Rebuilding a small binder for a bacterial peroxiredoxin, one candidate at a time

The target is a thioredoxin-dependent peroxiredoxin from bacteria, one of a family of enzymes that break down peroxides using a reactive cysteine.

Target sequence: MSGGESPRPGAPAPDFRLPSTEGEVSLGEWAGRGKVVLAFYAEDGTPACASELEGFKAEYELIRELGAGVIGISRDGLASHRAFAERAGGFPFPLASDVDLKVGRAYGVDDPDSRRHRRAVFVIGEGGSVLHADTRFQPGSVPAMTAVFEALGLEF

The binder is a minibinder of 63 residues, built from three helices joined by short loops.

Starting binder sequence: MALFEEVYETLRELKENGDDELYRKFREFHRELVDYFEENGLNSDEDMETFQEMLREFLRENR

Backbone model:
Amino acid sequence: MSGGESPRPGAPAPDFRLPSTEGEVSLGEWAGRGKVVLAFYAEDGTPACASELEGFKAEYELIRELGAGVIGISRDGLASHRAFAERAGGFPFPLASDVDLKVGRAYGVDDPDSRRHRRAVFVIGEGGSVLHADTRFQPGSVPAMTAVFEALGLEF
Amino acid sequence: MALFEEVYETLRELKENGDDELYRKFREFHRELVDYFEENGLNSDEDMETFQEMLREFLRENR
């Protein structure tokens, strides 16, 4: 059964706590410190998921300069996340494990066919509201990434 | 340098140097290029590299 609708810009982002490669992550705590990019993906190690996360890794210094953080989220467990990160040369942000797809359903990005997350990106504002939602995020798309950076406060 | 970092640094440099005409032209070109890529479905990693090179060429031709 698919989850409900994805939260729209202006709505409160569903809160969560998940285990990650950097210990437990809490959306409420992260959003209390600044904007947060949530990068949902289907499976560690696939080319499309690697391209998505490598895109955020490549731009991470700018994301940090804008006062924002990144959390990657998939169904994979921590051992898988650590192996994936190692093969990728490390990620400067945590990979969180949503093994029961609960967070995916709360964000409306559970895929009933694969029983995994759809590739999706949300930007959560300081204080926990959704600033941007892209529930069909395309890695390699300049327009898709432009919208993310606009939500992070860049003026183009 | 990564694409968005490069765009950010370029815009900041042009504004700080008071190069108002090039600042405006670069922003206009960038926005038009984003629209073109969207309209034509250019959304691969290779397309992103091409986008970045097109911005660099624009700057070489206009600086």
């Amino acid at each position: 059964m698919s989850g409900g609708e994805s939260p729209r810009p202006g709505a409160p982002a569903p809160d969560f706590r998940l285990p990650s490669t950097e210990g437990e992550v809490s959306l409420g705590e992260w959003a209390g410190r600044g904007k947060v990019v949530l990068a949902f993906y289907a499976e560690d190690g696939t080319p499309a998921c690697a391209s998505e996360l490598e895109g955020f890794k490549a731009e991470y210094e700018l994301i940090r300069e804008l006062g924002a953080g990144v959390i990657g989220i998939s169904r994979d467990g921590l051992a898988s996340h650590r192996a994936f990160a190692e093969r990728a040369g490390g990620f400067p942000f945590p990979l969180a494990s949503d093994v029961d797809l609960k967070v995916g359903r709360a964000y409306g990005v559970d895929d009933p066919d694969s029983r995994r997350h759809r590739r999706a990106v949300f930007v959560i504002g300081e204080g926990g509201s959704v600033l941007h939602a892209d529930t069909r995020f395309q890695p390699g798309s300049v327009p898709a990434m432009t919208a993310v950076f606009e939500a992070l406060g860049l003026e183009f | 340098m990564a694409l968005f970092e490069e765009v950010y640094e370029t815009l900041r440099e042009l504004k700080e140097n008071g190069d108002d005409e090039l600042y405006r032209k670069f922003r206009e070109f960038h926005r038009e290029l984003v629209d073109y890529f969207e309209e034509n479905g250019l959304n691969s990693d290779e397309d992103m590299e091409t986008f970045q090179e097109m911005l660099r060429e624009f700057l070489r031709e206009n600086r």

The binding site combines two helical stretches of the target with nearby loops. One stretch runs from Ala58 to Leu66 and is rich in acid, with Glu59, Glu61 and Glu65 around Leu62. The other, from Val142 to Phe149, is mostly greasy. The loop from Gln138 to Ser141 leads into it, and the tail residues Leu154, Glu155 and Phe156 complete the surface. In the starting model, the binder's helix 1 lies along much of this site, with Phe4 reaching Met145, Thr146, Phe149 and Phe156. Helix 2 adds contacts to Phe156 and Pro143, and helix 3 covers Gly140 and Val142.

Every structure and every outcome described here was computed, and no experiment has checked any of them. Each candidate was compared with the template, meaning the best design so far.

The first candidate carried p.Tyr8Phe, in helix 1. Compared with the template, it produced much looser predicted binding, so Tyr8 stayed. Both side chains packed against the target's Leu62 and Leu154. The only chemical difference is the hydroxyl that phenylalanine lacks, so the loss presumably traces to that group, although the listed contacts don't show how.

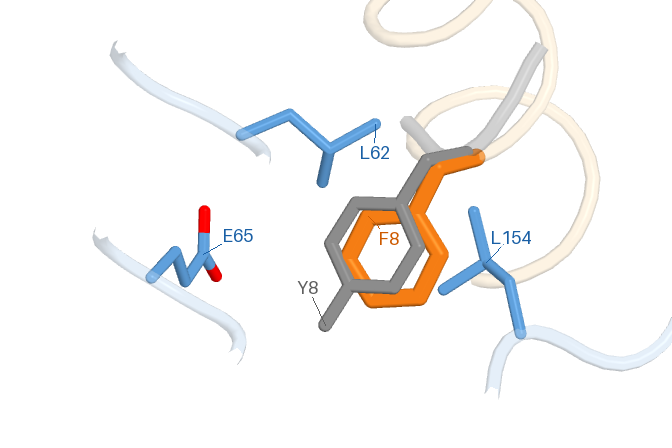
Close-up of p.Tyr8Phe near the target's Leu62, Glu65 and Leu154, with the old side chain in gray, the new one in orange and the target's residues in blue. Each close-up shows one of several predicted models, with close polar atoms joined by dashes; the text follows the consensus of the predictions, so the two can differ.

Next came p.Ala2Pro, in the loop just before helix 1. In this binder, the mutation was predicted to boost binding, and it joined the template. Alanine had rested on the target's Ala58 and Glu59, and proline touched the same two residues. Proline is the more rigid residue, which may help hold the loop in place, but the contacts alone don't account for the gain.

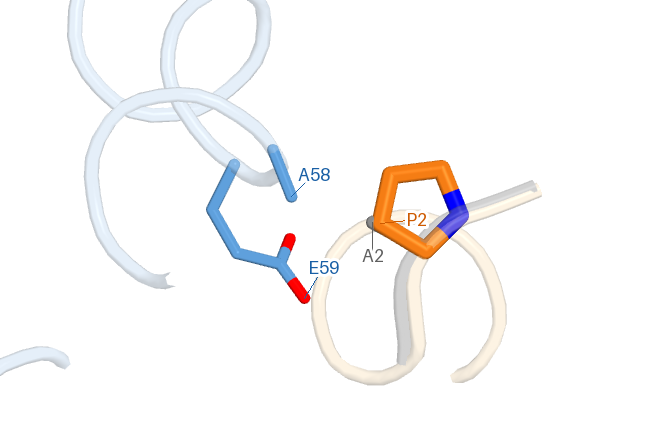
Close-up of p.Ala2Pro beside the target's Ala58 and Glu59.

The following candidate tested p.Ser44Thr, in the loop between helices 2 and 3. With threonine in place, predicted binding fell sharply, and the template kept serine. Ser44 had only grazed the target's Gly140, and Thr44 did the same. The change adds just one methyl group, and nothing in the contacts explains so large a drop.

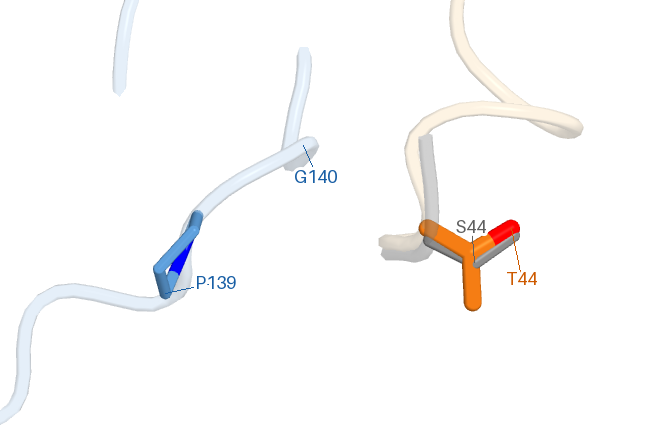
Close-up of p.Ser44Thr near the target's Pro139 and Gly140.

Two mutations then came together: p.Glu5Met + p.Asp45Gln, the first in helix 1 and the second in helix 3. Taken on its own terms, this candidate was predicted to bind more tightly than the template, and both changes were carried forward. The backbone of residue 5 kept its hydrogen bond to the target's Glu59, while the new methionine side chain packed on Glu61 and Leu62. Residue 45 made only marginal contact before and after, and Phe4 gained contact with Val142. Taking a negative charge away from this acidic patch may have helped, but the pair can't be separated here.

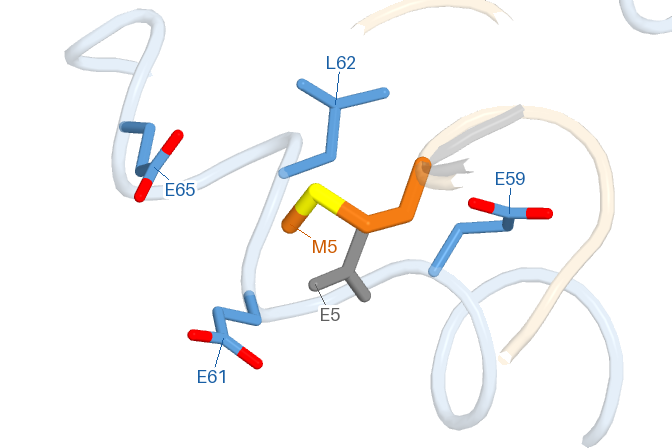
Close-up of p.Glu5Met near the target's Glu59, Glu61, Leu62 and Glu65.

The next pair, p.His30Tyr + p.Glu38Asp, lay in helix 2. Compared with the template, it produced tighter predicted binding, and both mutations were kept. His30 had packed on the target's Phe156 alone. Tyr30 held that contact, added packing on Thr146 and formed a hydrogen bond to it. Residue 38 rested on Pro143 in either form. The new contacts make tyrosine the likelier contributor, though the two changes weren't tested apart.

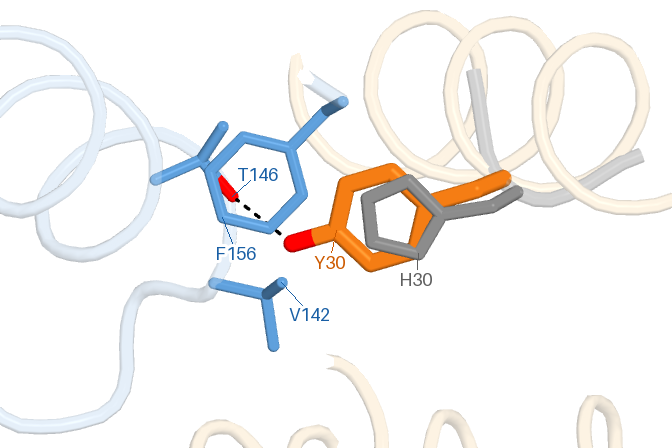
Close-up of p.His30Tyr near the target's Val142, Thr146 and Phe156.

Another double candidate paired p.Ser44Gln in the loop with p.Phe51Pro in helix 3. In this binder, the pair was predicted to reduce binding severely, and it was dropped. Pro51 still touched the target's Val142, but Asn43 lost Ser141, and Met48 lost both Gly140 and Val142. Gln44 made no lasting contact. Proline fits poorly inside a helix, which may be why neighboring contacts slipped, but glutamine's share is unknown.

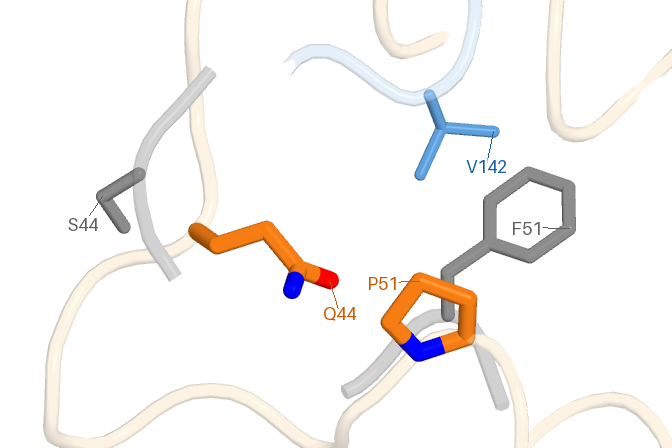
Close-up of p.Ser44Gln + p.Phe51Pro near the target's Val142, with the old binder laid onto the new pose.

Position 44 came up again with p.Ser44Arg. With arginine in place, predicted binding stayed about level, and the template was unchanged. Like serine, the long, charged side chain only brushed the target's Gly140. Bulk alone therefore can't explain the trouble with threonine at this position.

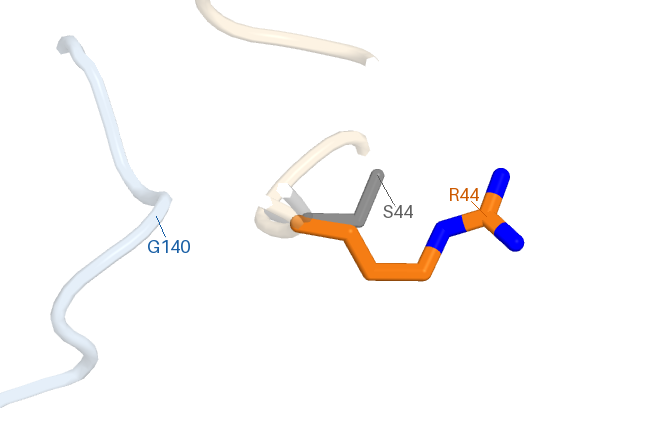
Close-up of p.Ser44Arg near the target's Gly140.

The p.Met5Ile + p.Arg31Ile candidate changed helix 1 and helix 2 at once. It was predicted to bind about as tightly as the template, which stayed as it was. Ile5 kept the backbone hydrogen bond to the target's Glu59 but lost the side-chain packing on Glu61 and Leu62. Arg31 had packed on Phe156 and hydrogen-bonded to its backbone, whereas Ile31 hardly reached it. The pair apparently tolerated these losses, or one change offset the other.

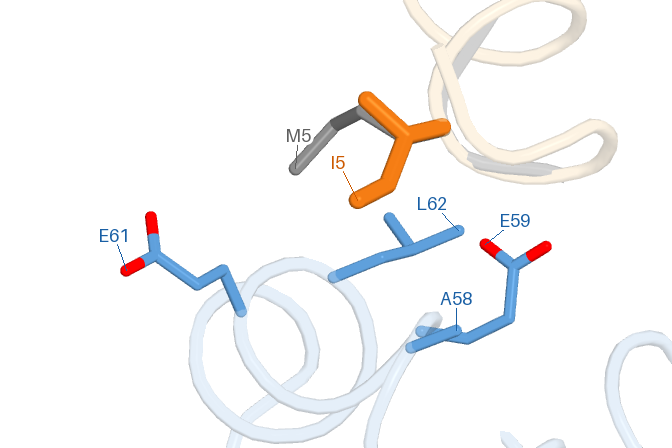
Close-up of p.Met5Ile near the target's Ala58, Glu59, Glu61 and Leu62.

In p.Phe4Arg, a charged side chain replaced the aromatic ring at the center of helix 1's contacts. Compared with the template, the candidate produced much looser predicted binding, and Phe4 was retained. Arginine formed a salt bridge with the target's Glu59 and still packed on Met145, Phe149 and Phe156, but contact with Val142 and Thr146 disappeared. Pro2 lost its contacts and Leu3 its backbone hydrogen bond to Glu59. One salt bridge probably couldn't repay placing a charge in such a greasy setting.

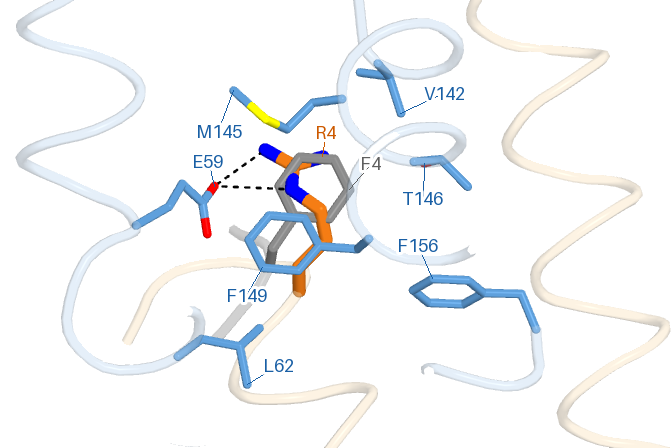
Close-up of p.Phe4Arg near the target's Glu59, Leu62, Val142, Met145, Thr146, Phe149 and Phe156.

The same position changed more gently in p.Phe4Ile + p.Met5Leu. In this binder, the pair was not predicted to alter binding appreciably, and the template stood. Ile4 kept its backbone hydrogen bond to the target's Glu59 and packed on Leu62, Met145, Phe149 and Phe156, though no longer on Val142 or Thr146. Leu5 lost its side-chain packing, while Tyr8 gained a hydrogen bond to Glu65. A greasy residue at position 4 may be enough to hold much of this surface.

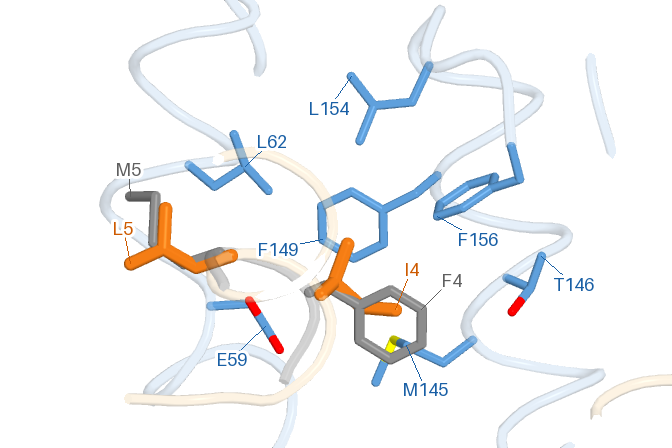
Close-up of p.Phe4Ile + p.Met5Leu near the target's Glu59, Leu62, Met145, Thr146, Phe149, Leu154 and Phe156.

Then came p.Phe4Ala + p.Tyr30Trp, touching helices 1 and 2. With both in place, predicted binding fell steeply, and neither was kept. The model gave no trustworthy placement on the target, so there are no new contacts to compare. Alanine is far smaller than phenylalanine and would probably leave much of the greasy surface unfilled, but tryptophan may share the blame.

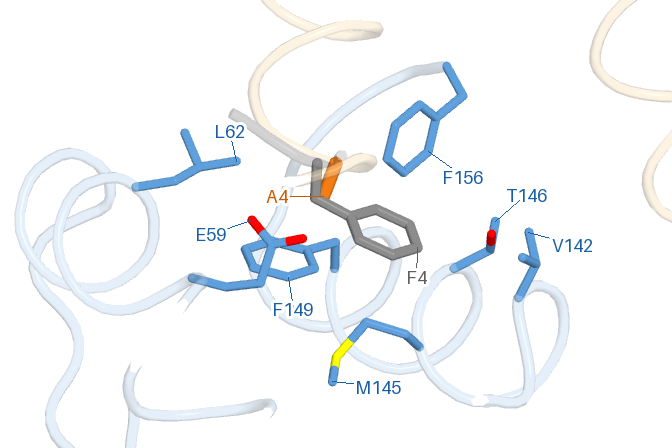
Close-up of p.Phe4Ala near the target's Glu59, Leu62, Val142, Met145, Thr146, Phe149 and Phe156.

The p.Val7Met + p.Leu11Asp candidate altered two helix 1 positions. It was predicted to bind less tightly than the template, so both original residues stayed. Met7 packed on the target's Phe156 just as Val7 had. Leu11 had lightly touched Glu155, and Asp11 lost that touch. Phe4 also lost Val142, while Arg27 gained Glu155. Bringing another acid toward Glu155 looks unfavorable, though the pair leaves the cause open.

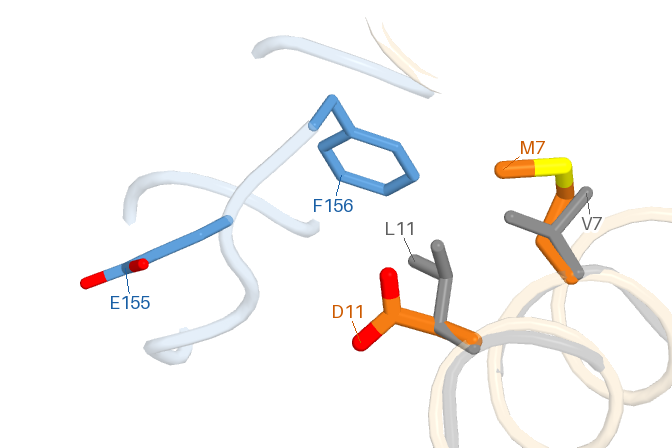
Close-up of p.Val7Met + p.Leu11Asp near the target's Glu155 and Phe156.

Two positions returned to their starting residues in p.Pro2Ala + p.Asp38Glu. Compared with the template, this candidate produced roughly equivalent predicted binding, and the template kept Pro2 and Asp38. Ala2 packed on the target's Ala58 and Glu59 as proline had, and Glu38 stayed against Pro143. The earlier benefit of proline was thus not evident in this newer background, unless the second change masked it.

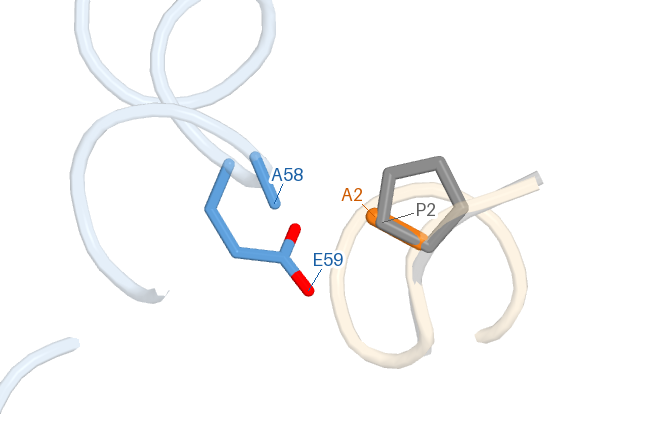
Close-up of p.Pro2Ala near the target's Ala58 and Glu59.

Next, p.Arg27Lys in helix 2 was joined by p.Asn43Pro in the following loop. In this binder, the pair was predicted to reduce binding, and it was set aside. Lys27 packed on the target's Phe156 but lost arginine's hydrogen bond to that residue's backbone. Pro43 actually gained contacts, reaching Gln138 and Gly140 as well as Ser141, and Ser44 formed a backbone hydrogen bond with Gly140. More contacts didn't bring a better prediction, and these don't explain why.

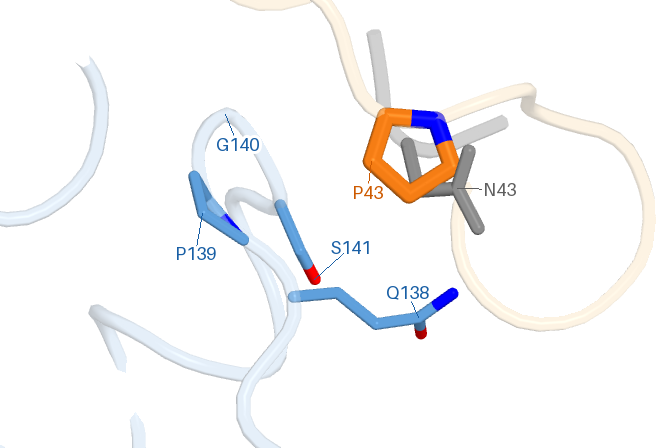
Close-up of p.Asn43Pro near the target's Gln138, Pro139, Gly140 and Ser141.

The lysine change was then examined by itself, as p.Arg27Lys. With it in place, predicted binding stayed about level, and Arg27 remained in the template. The side chain again lost its hydrogen bond to the backbone of the target's Phe156 but kept its packing there, while Tyr8 gained a hydrogen bond to Glu65. This points to Pro43, alone or in combination with Lys27, as the source of the previous candidate's loss.

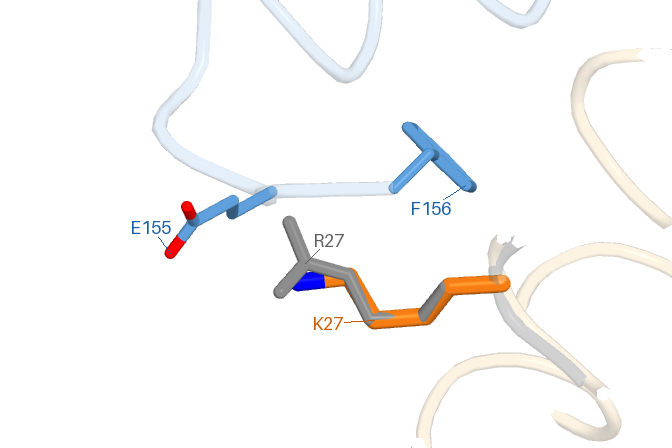
Close-up of p.Arg27Lys near the target's Glu155 and Phe156.

The p.Asp38Lys + p.Met48Gln candidate spanned helices 2 and 3. It was predicted to bind about as tightly as the template, which did not change. Lys38 sat against the target's Pro143 as aspartate had, despite its opposite charge. Gln48 kept Val142 but gave up Gly140. Proline carries no charge, which may be why position 38 was so indifferent.

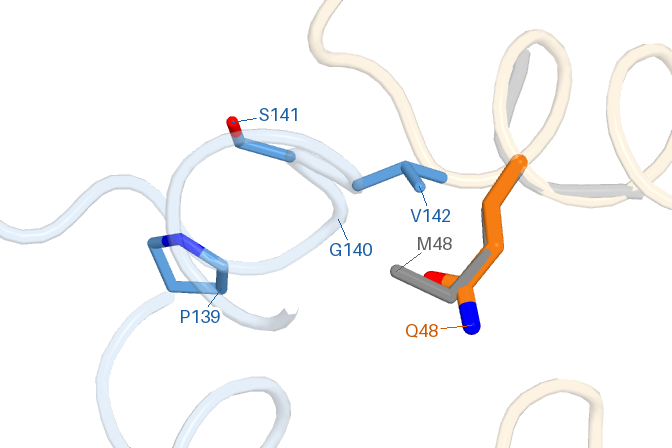
Close-up of p.Met48Gln near the target's Pro139, Gly140, Ser141 and Val142.

Position 5 changed once more in p.Met5Ser. Compared with the template, the candidate produced about equivalent predicted binding, and Met5 stayed. Serine lost methionine's packing on the target's Glu61 and Leu62, but its side chain formed a hydrogen bond to Glu59 alongside the backbone one. That small polar contact may have compensated for the lost packing.

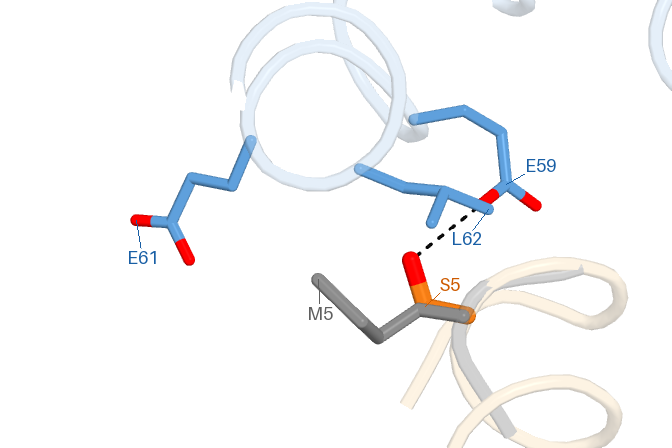
Close-up of p.Met5Ser near the target's Glu59, Glu61 and Leu62.

With that, the series ended. The best design was the template that had stood since p.His30Tyr + p.Glu38Asp. It carried p.Ala2Pro, p.Glu5Met, p.Asp45Gln, p.His30Tyr and p.Glu38Asp, and it was predicted to bind far better than the starting binder.

Final binder sequence: MPLFMEVYETLRELKENGDDELYRKFREFYRELVDYFDENGLNSQEDMETFQEMLREFLRENR

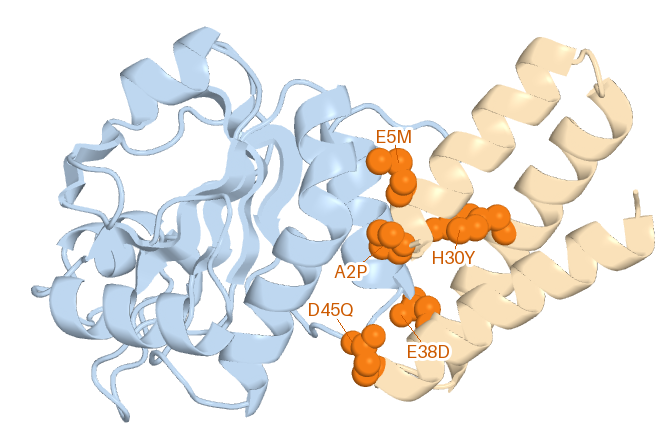
The whole final complex, with the target in pale blue, the binder in pale orange and the side chains that differ from the start shown as orange spheres.

For this target, the predictions favor a binder whose first helix puts a sizable greasy residue at position 4, against Met145, Phe149 and Phe156. Phenylalanine served well and isoleucine held level beside Leu5, whereas arginine did badly, as did alanine when paired with Trp30. Position 8 favors tyrosine with its hydroxyl intact. Position 5 accepted methionine, serine and, within pairs, isoleucine or leucine. What these share is the absence of the starting glutamate's negative charge, a sensible thing to avoid beside Glu59 and Glu61, although that swap was only tested together with p.Asp45Gln.

On helix 2, tyrosine at position 30 is favored for its reach to Thr146 and Phe156, with the caveat that it arrived in a pair. Position 27 needs to pack on Phe156, and either arginine or lysine will do. Position 38 seems permissive. In the loop that follows, position 44 accepted serine or arginine but not threonine, for reasons the contacts don't reveal. Proline is best avoided at position 43 and probably at position 51 in helix 3, where phenylalanine covers Val142. At the edge near Glu155, an added acid is a doubtful choice. Finally, contact counts are an imperfect guide: some candidates lost contacts and held level, while another gained them and fell behind.